# Binding a MaoC-like dehydratase

The target is a MaoC-like dehydratase from Hyphomicrobiales.

Target sequence: MTLLSFEDFPPGHFGRFGPRRVTREEIVAFAAEFDPQPMHLDERAAAASMLQGLSGSGWHLSSLMMRMMYDGFIKDTASLGSPGVNEMRWMAPLRPGDDLTIEVDVIEARVSNSRPETGIVTFKCHVRNGKGQMLCEMVSPIIIRRRVAVAATEAS

Starting minibinder: MRTLVEQVRERLRGPPTADAKTAKILFERMIRRLREEGVSPEEIAELEAEFEERLREYERADRERAQ

The two are predicted to dock like this:
């Protein structure tokens, strides 16, 4: 049994989570394994790039956002996973030393037609650095078990 | 499998993951869930007291980020 279920995610602002400090070492380690473009690995190449300095992979930034959601609330939520990501936008570079904060809104919550014991909650998540600059926006549904499915049957 | 009370305590004793406003809202939702599941008022009062003590830490962290 989990603390949070579908009924805990009505549309509207949900919360703000973080901060999460990002180190140079983790930027390079992620990129070396998953996205080894020179601007993510090497300061000289990065300085010559359009990003004008070492930056993390966009995929690293998205992974950090997901981990911050997990630590913030998903770990205590009856999550059954996600069918995918509706939108992912990388708007500014992730830099060594950034302190990330996420803002999470619920833009839609609906009972699943095919699996009525679950609901679909569509989250919008914004990632900002310590200067307030927006780095990333994601819109993604998560399938979450209902608590009220038994009570709603009895009530209707 | 941990009880709902144990899950709340684990969250209260872990590092802050949210700002103070968010932490308070989430705690209120968790307490509502505990009441719905029949957790005793005495246990709930203990969790509320523990949260009030932790809330000062959350508020301090918020002030540090605002600087």
């Amino acid at each position: 049994m989990t603390l949070l279920s579908f009924e805990d995610f009505p549309p509207g602002h949900f919360g703000r989570f973080g901060p999460r400090r990002v180190t140079r070492e983790e930027i390079v380690a992620f990129a070396a394994e998953f996205d080894p473009q020179p601007m993510h690995l090497d300061e000289r190449a990065a300085a010559a790039s359009m990003l004008q300095g070492l930056s993390g992979s966009g995929w690293h930034l998205s992974s950090l956002m997901m981990r911050m959601m997990y630590d913030g609330f998903i770990k205590d939520t009856a999550s059954l996973g996600s069918p995918g990501v509706n939108e992912m936008r990388w708007m500014a570079p992730l830099r060594p030393g950034d302190d990330l904060t996420i803002e999470v809104d619920v833009i839609e919550a609906r009972v699943s037609n095919s699996r009525p014991e679950t609901g679909i909650v569509t989250f919008k998540c914004h990632v900002r650095n310590g200067k307030g600059q927006m780095l990333c926006e994601m819109v993604s549904p998560i399938i979450i078990r209902r608590r009220v499915a038994v009570a709603a049957t009895e009530a209707s | 499998m941990r009880t709902l009370v144990e899950q709340v305590r684990e969250r209260l004793r872990g590092p802050p993951t949210a700002d103070a406003k968010t932490a308070k809202i989430l705690f209120e939702r968790m307490i509502r869930r505990l009441r719905e599941e029949g957790v005793s008022p005495e246990e709930i009062a203990e969790l509320e007291a523990e949260f009030e003590e932790r809330l000062r830490e959350y508020e301090r962290a918020d002030r540090e980020r605002a600087q």

All structures and outcomes here are model predictions, untested by experiment.

## The target's strand and its surroundings

The Q7R/T17V variant's predicted affinity is about unchanged. In binder helix 1, R7 keeps a hydrogen bond to the backbone of target M1. In the binder loop, V17 rests on target F17 instead of pairing with target G18, while the backbone bond to target R16 passes from binder D19 to A18. These trades may cancel. The template, meaning the best design so far, remains the starting sequence.

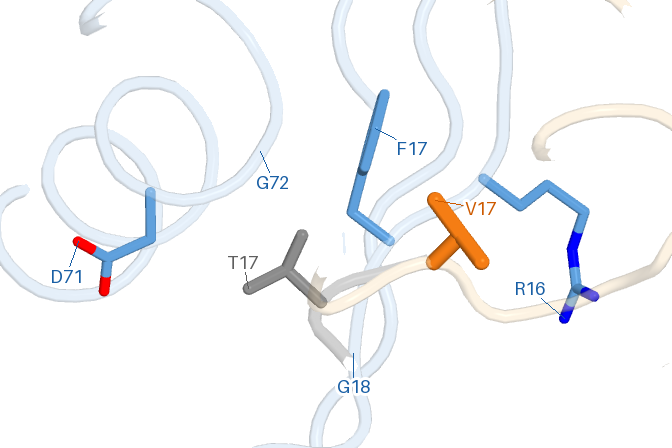
T17V near target R16, F17 and G18, with the old side chain gray, the new one orange and target residues blue. Only one of the repeated predictions is pictured each time, with dashes for its possible hydrogen bonds; a bond that most other predictions lack is treated as absent in the text.

Introducing P16D/T17I/L26M raises predicted affinity. Unlike proline, D16 has a backbone NH and a charge: it pairs with the backbone of target G18 and forms a salt bridge with target K75. I17 lies against target F17, and flexible M26, in helix 2, keeps target F14 while exchanging F17 for L4 and F73. Any of the three could contribute, and together they become the template.

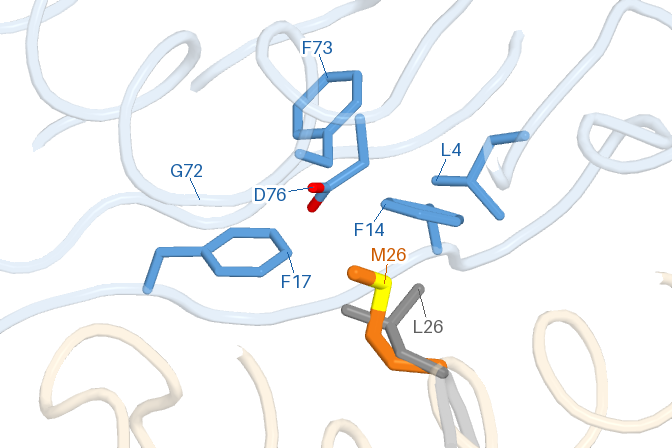
L26M among target L4, F14, F17 and F73.

The binder carrying L4F/R11Y/L34E is predicted to fall far short of the template. Neutral Y11 loses arginine's salt bridge to target D76, a plausible cost. F4 keeps the same partners and E34 still only grazes the target, though neither can be ruled out.

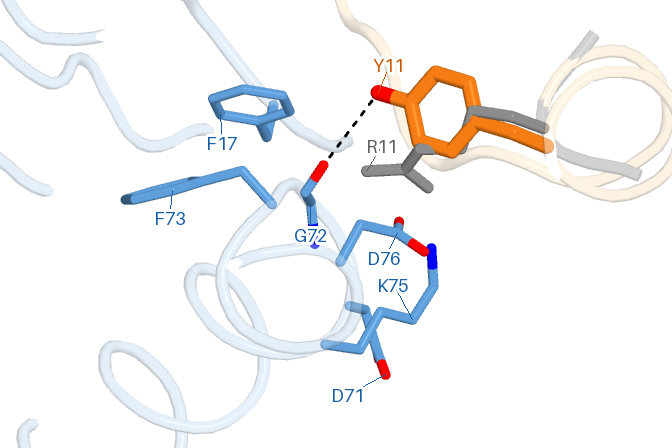
R11Y beside target D71, G72, K75 and D76.

What A18S/T22E/M26L produces is much weaker predicted binding, with no reliable placement of the binder from which to read contacts. In the template, A18 and T22 sit against the target's G15–F17 strand, so a long, charged glutamate may not fit.

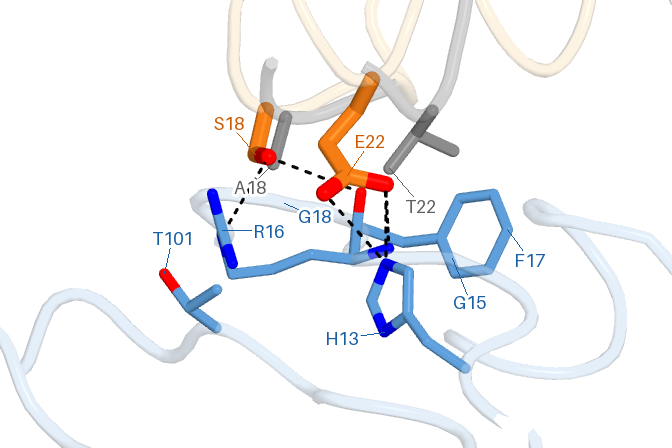
T22E and A18S with target G15, R16 and F17.

Where T22Q/M30I is made, modelled affinity drops sharply. Q22 keeps the bond to the target R16 backbone and adds one to target H13, but loses threonine's packing against target G15 and F17. I30 still meets target L3. A compact fit at binder position 22 may matter more than an extra hydrogen bond.

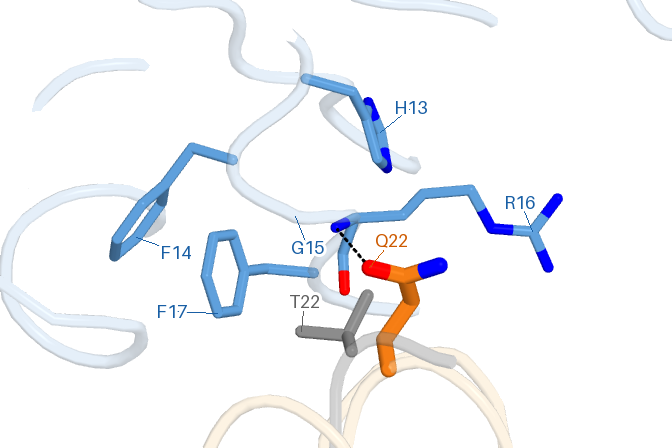
T22Q along target H13 through F17.

## The target's N-terminus and nearby charges

My read on I17E/K21H/R33F is a large predicted loss of affinity. F33 removes a positive charge beside target R147, but also the hydrogen bond to the target T2 backbone. E17 leaves target F17 and takes over binder D16's pairing with target G18, while H21 loses target H13. The cost could lie at several sites.

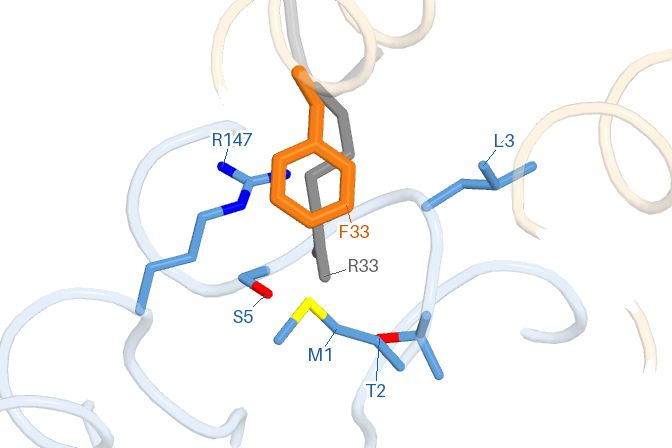
R33F near target M1, T2, L3 and R147.

The R29Q/R32Y variant's computed affinity decreases greatly. Q29 still bonds to the backbone of target D8 but no longer lies on target F14, and Y32 cannot keep the salt bridge to D8. That acidic site appears to prefer a positive partner.

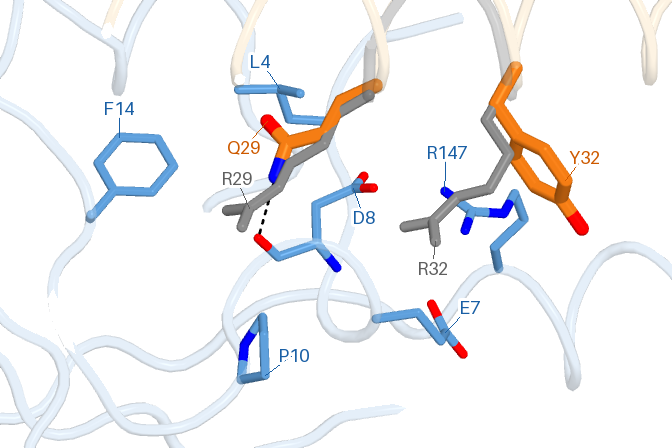
R29Q and R32Y around target D8, F14 and R147.

Introducing L4F/D19T/E36Q lowers expected affinity steeply. F4 and T19 keep their partners, but Q36 reduces the salt bridge with target R147 to a hydrogen bond. Binder D16 also loses its bridge to target K75, so poorer charge pairing is one possible cause.

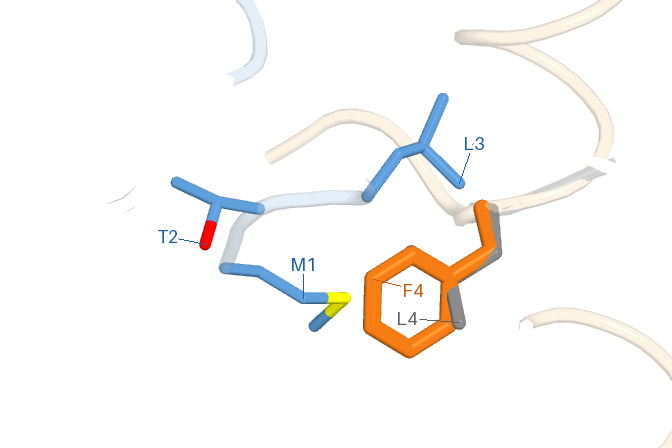
Binder L4F against target M1, T2 and L3.

## The binder loop and the target's aromatic patch

Carrying D16P/A18I/T22A, the binder is predicted to underperform the template badly. No trustworthy bound structure emerges, so explanations are conjecture: proline removes a backbone NH, isoleucine may crowd the target strand, and alanine lacks threonine's hydroxyl.

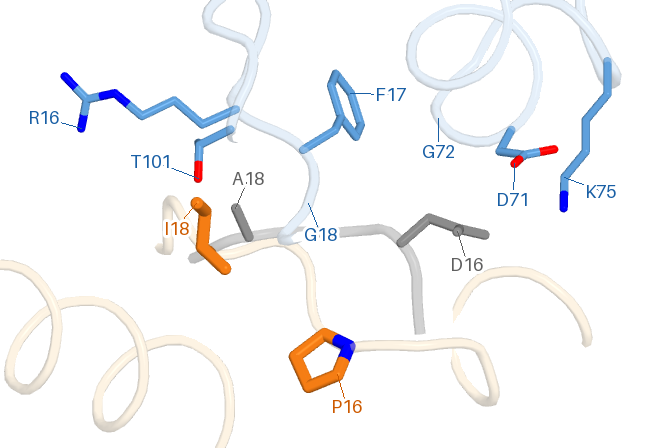
A18I and D16P with target R16, F17, G18 and K75.

D16P/I17S/M26L produces weaker modelled binding. The loop returns to its starting backbone pairing, with S17 bonded to target G18 and binder D19 to target R16. L26 touches target F14 and F17 but misses target L4 and F73. This nearly restores the starting design, without separating the loop's role from methionine's.

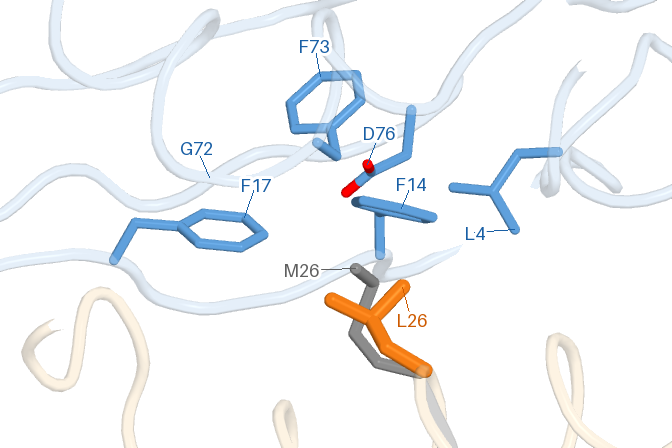
M26L among target L4, F14, F17 and F73.

With L4Q/K21R/R29H, predicted affinity slips. R21 gains a hydrogen bond to target H13, but the shorter H29 loses both target F14 and the bond to the target D8 backbone. Q4 keeps its neighbours, though a polar amide probably suits the greasy target M1 and L3 less well.

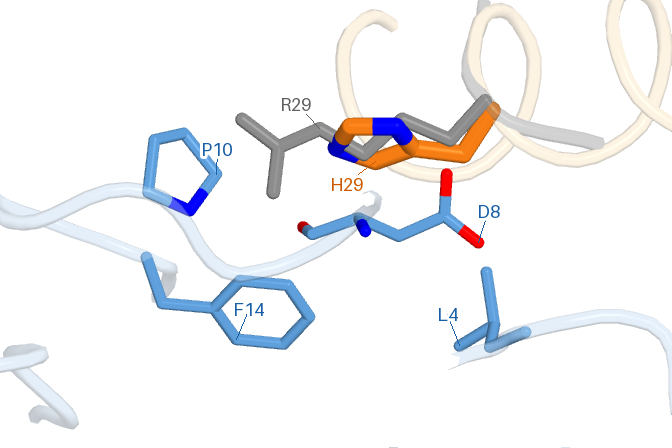
R29H near target L4, D8 and F14.

My read on I25L/E50D is a gain in predicted affinity. L25 only brushes target F14, where isoleucine was packed, and position 50 in helix 3 has no lasting target contact before or after. Nearby, binder M26 shifts from target L4 to F17, and binder R29 moves its hydrogen bond from the backbone of target D8 to that of F14. This rearrangement may help, but the contacts give no clear explanation. Both substitutions join the template.

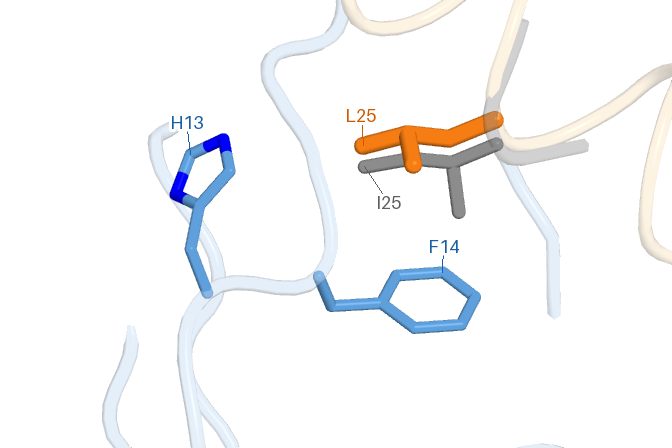
I25L beside target H13 and F14.

The D16V/I17D variant's computed affinity is roughly maintained. V16 gives up the salt bridge to target K75, and D17 loses the packing on target F17, but binder D17 and A18 now pair with the target G18 backbone. The loop seems able to hold the target in more than one way. The template stays as it is.

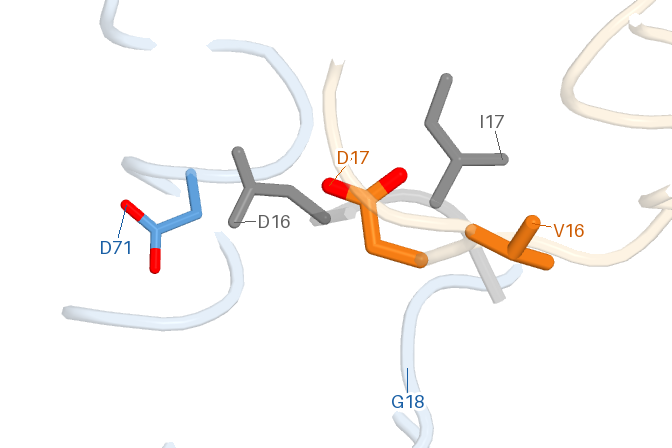
D16V and I17D near target G18 and D71, with the old binder laid onto the new pose.

Introducing T22S/M26S lowers predicted affinity. S22 retains the bond to the target R16 backbone but loses target F17. Small, polar S26 abandons target F14, F17 and F73 altogether, which suggests that covering these rings matters.

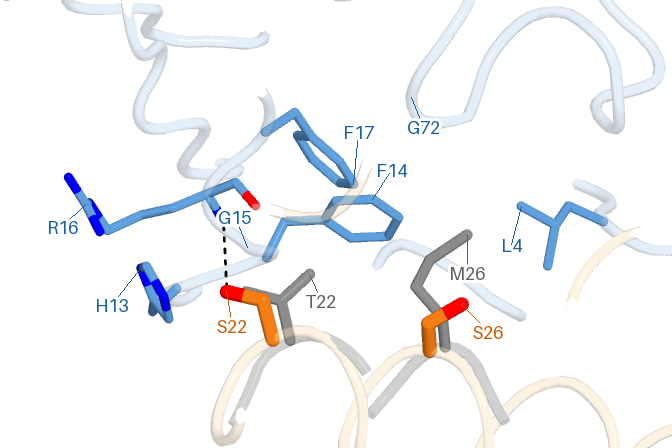
T22S and M26S near target F14, G15, R16 and F17.

## The edges of the interface

The binder with D19E/R33E/E37I is expected to bind far less well than the template. E33 turns repulsion from target R147 into a salt bridge, yet loses target M1 and the bond to the target T2 backbone. E19 forfeits the salt bridge to target R16, while I37 still touches target M1. One new charge pair apparently cannot repay these losses.

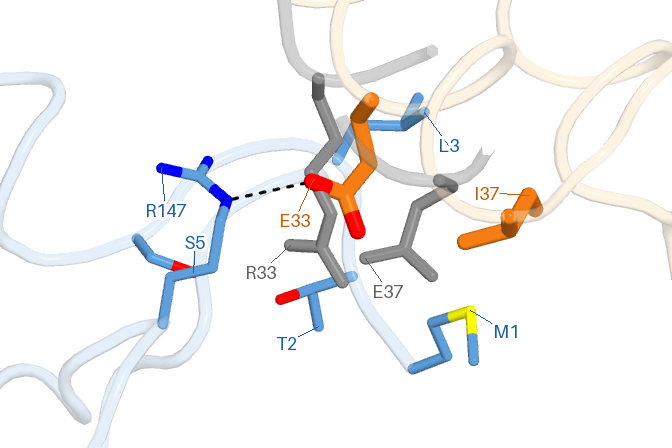
R33E and E37I near target M1, T2, L3 and R147.

What P15M/D62E produces is weaker predicted binding. Binder P15 only skims target G18, and neither new residue holds a target contact, so the interface does not explain the result. Proline's rigidity may help shape the loop.

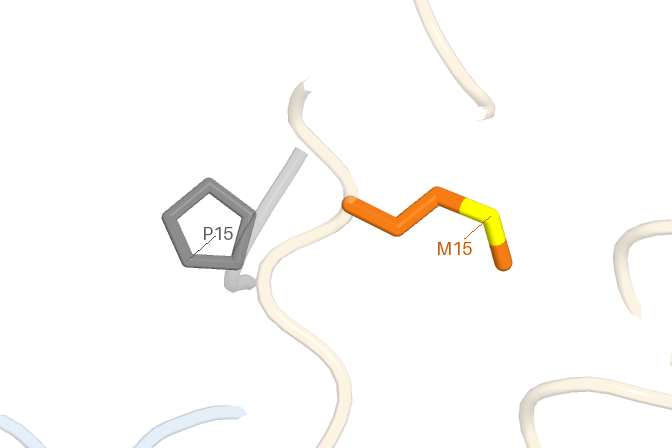
P15M, with the old binder laid onto the new pose and no target residue near enough to draw.

## The whole interface

The best design carries P16D/T17I/I25L/L26M/E50D and is predicted to bind far better than the start, with a confidently modelled interface.

Final sequence: MRTLVEQVRERLRGPDIADAKTAKLMFERMIRRLREEGVSPEEIAELEADFEERLREYERADRERAQ

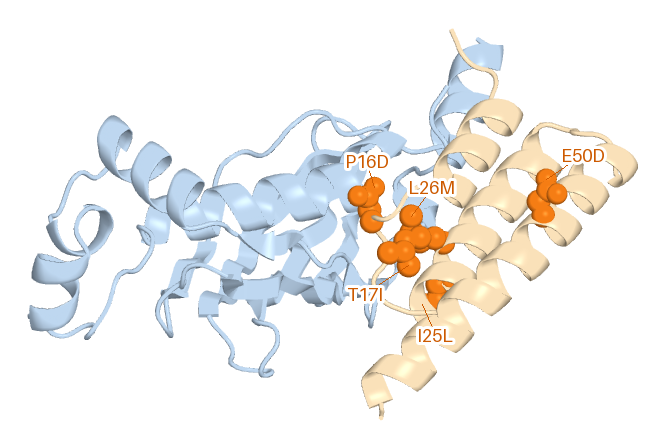
The final complex, with the target pale blue, the binder pale orange and side chains that differ from the start as orange spheres.

Because substitutions come in groups, preferences at single positions are inferences. The predictions favor a binder loop that pairs its backbone with target R16 or G18, supported by proline at 15, a small alanine at 18 and a compact threonine at 22. Binder positions 16 and 17 tolerate more variety. At 26 they favor a long, flexible, nonpolar methionine over target F14, F17 and F73, while binder L4, V8 and M30 provide nonpolar cover for target L3.

Around this centre they favor charged side chains: binder R11 for target D76, D19 for target R16, R32 for target D8 and E36 for target R147. Binder R29 and R33 add long hydrogen-bond donors that reach the target backbone. The predictions argue against enlarging binder position 22, shortening 26, neutralizing the bridges at 11, 32 and 36, or replacing R33 merely because it sits near another positive charge.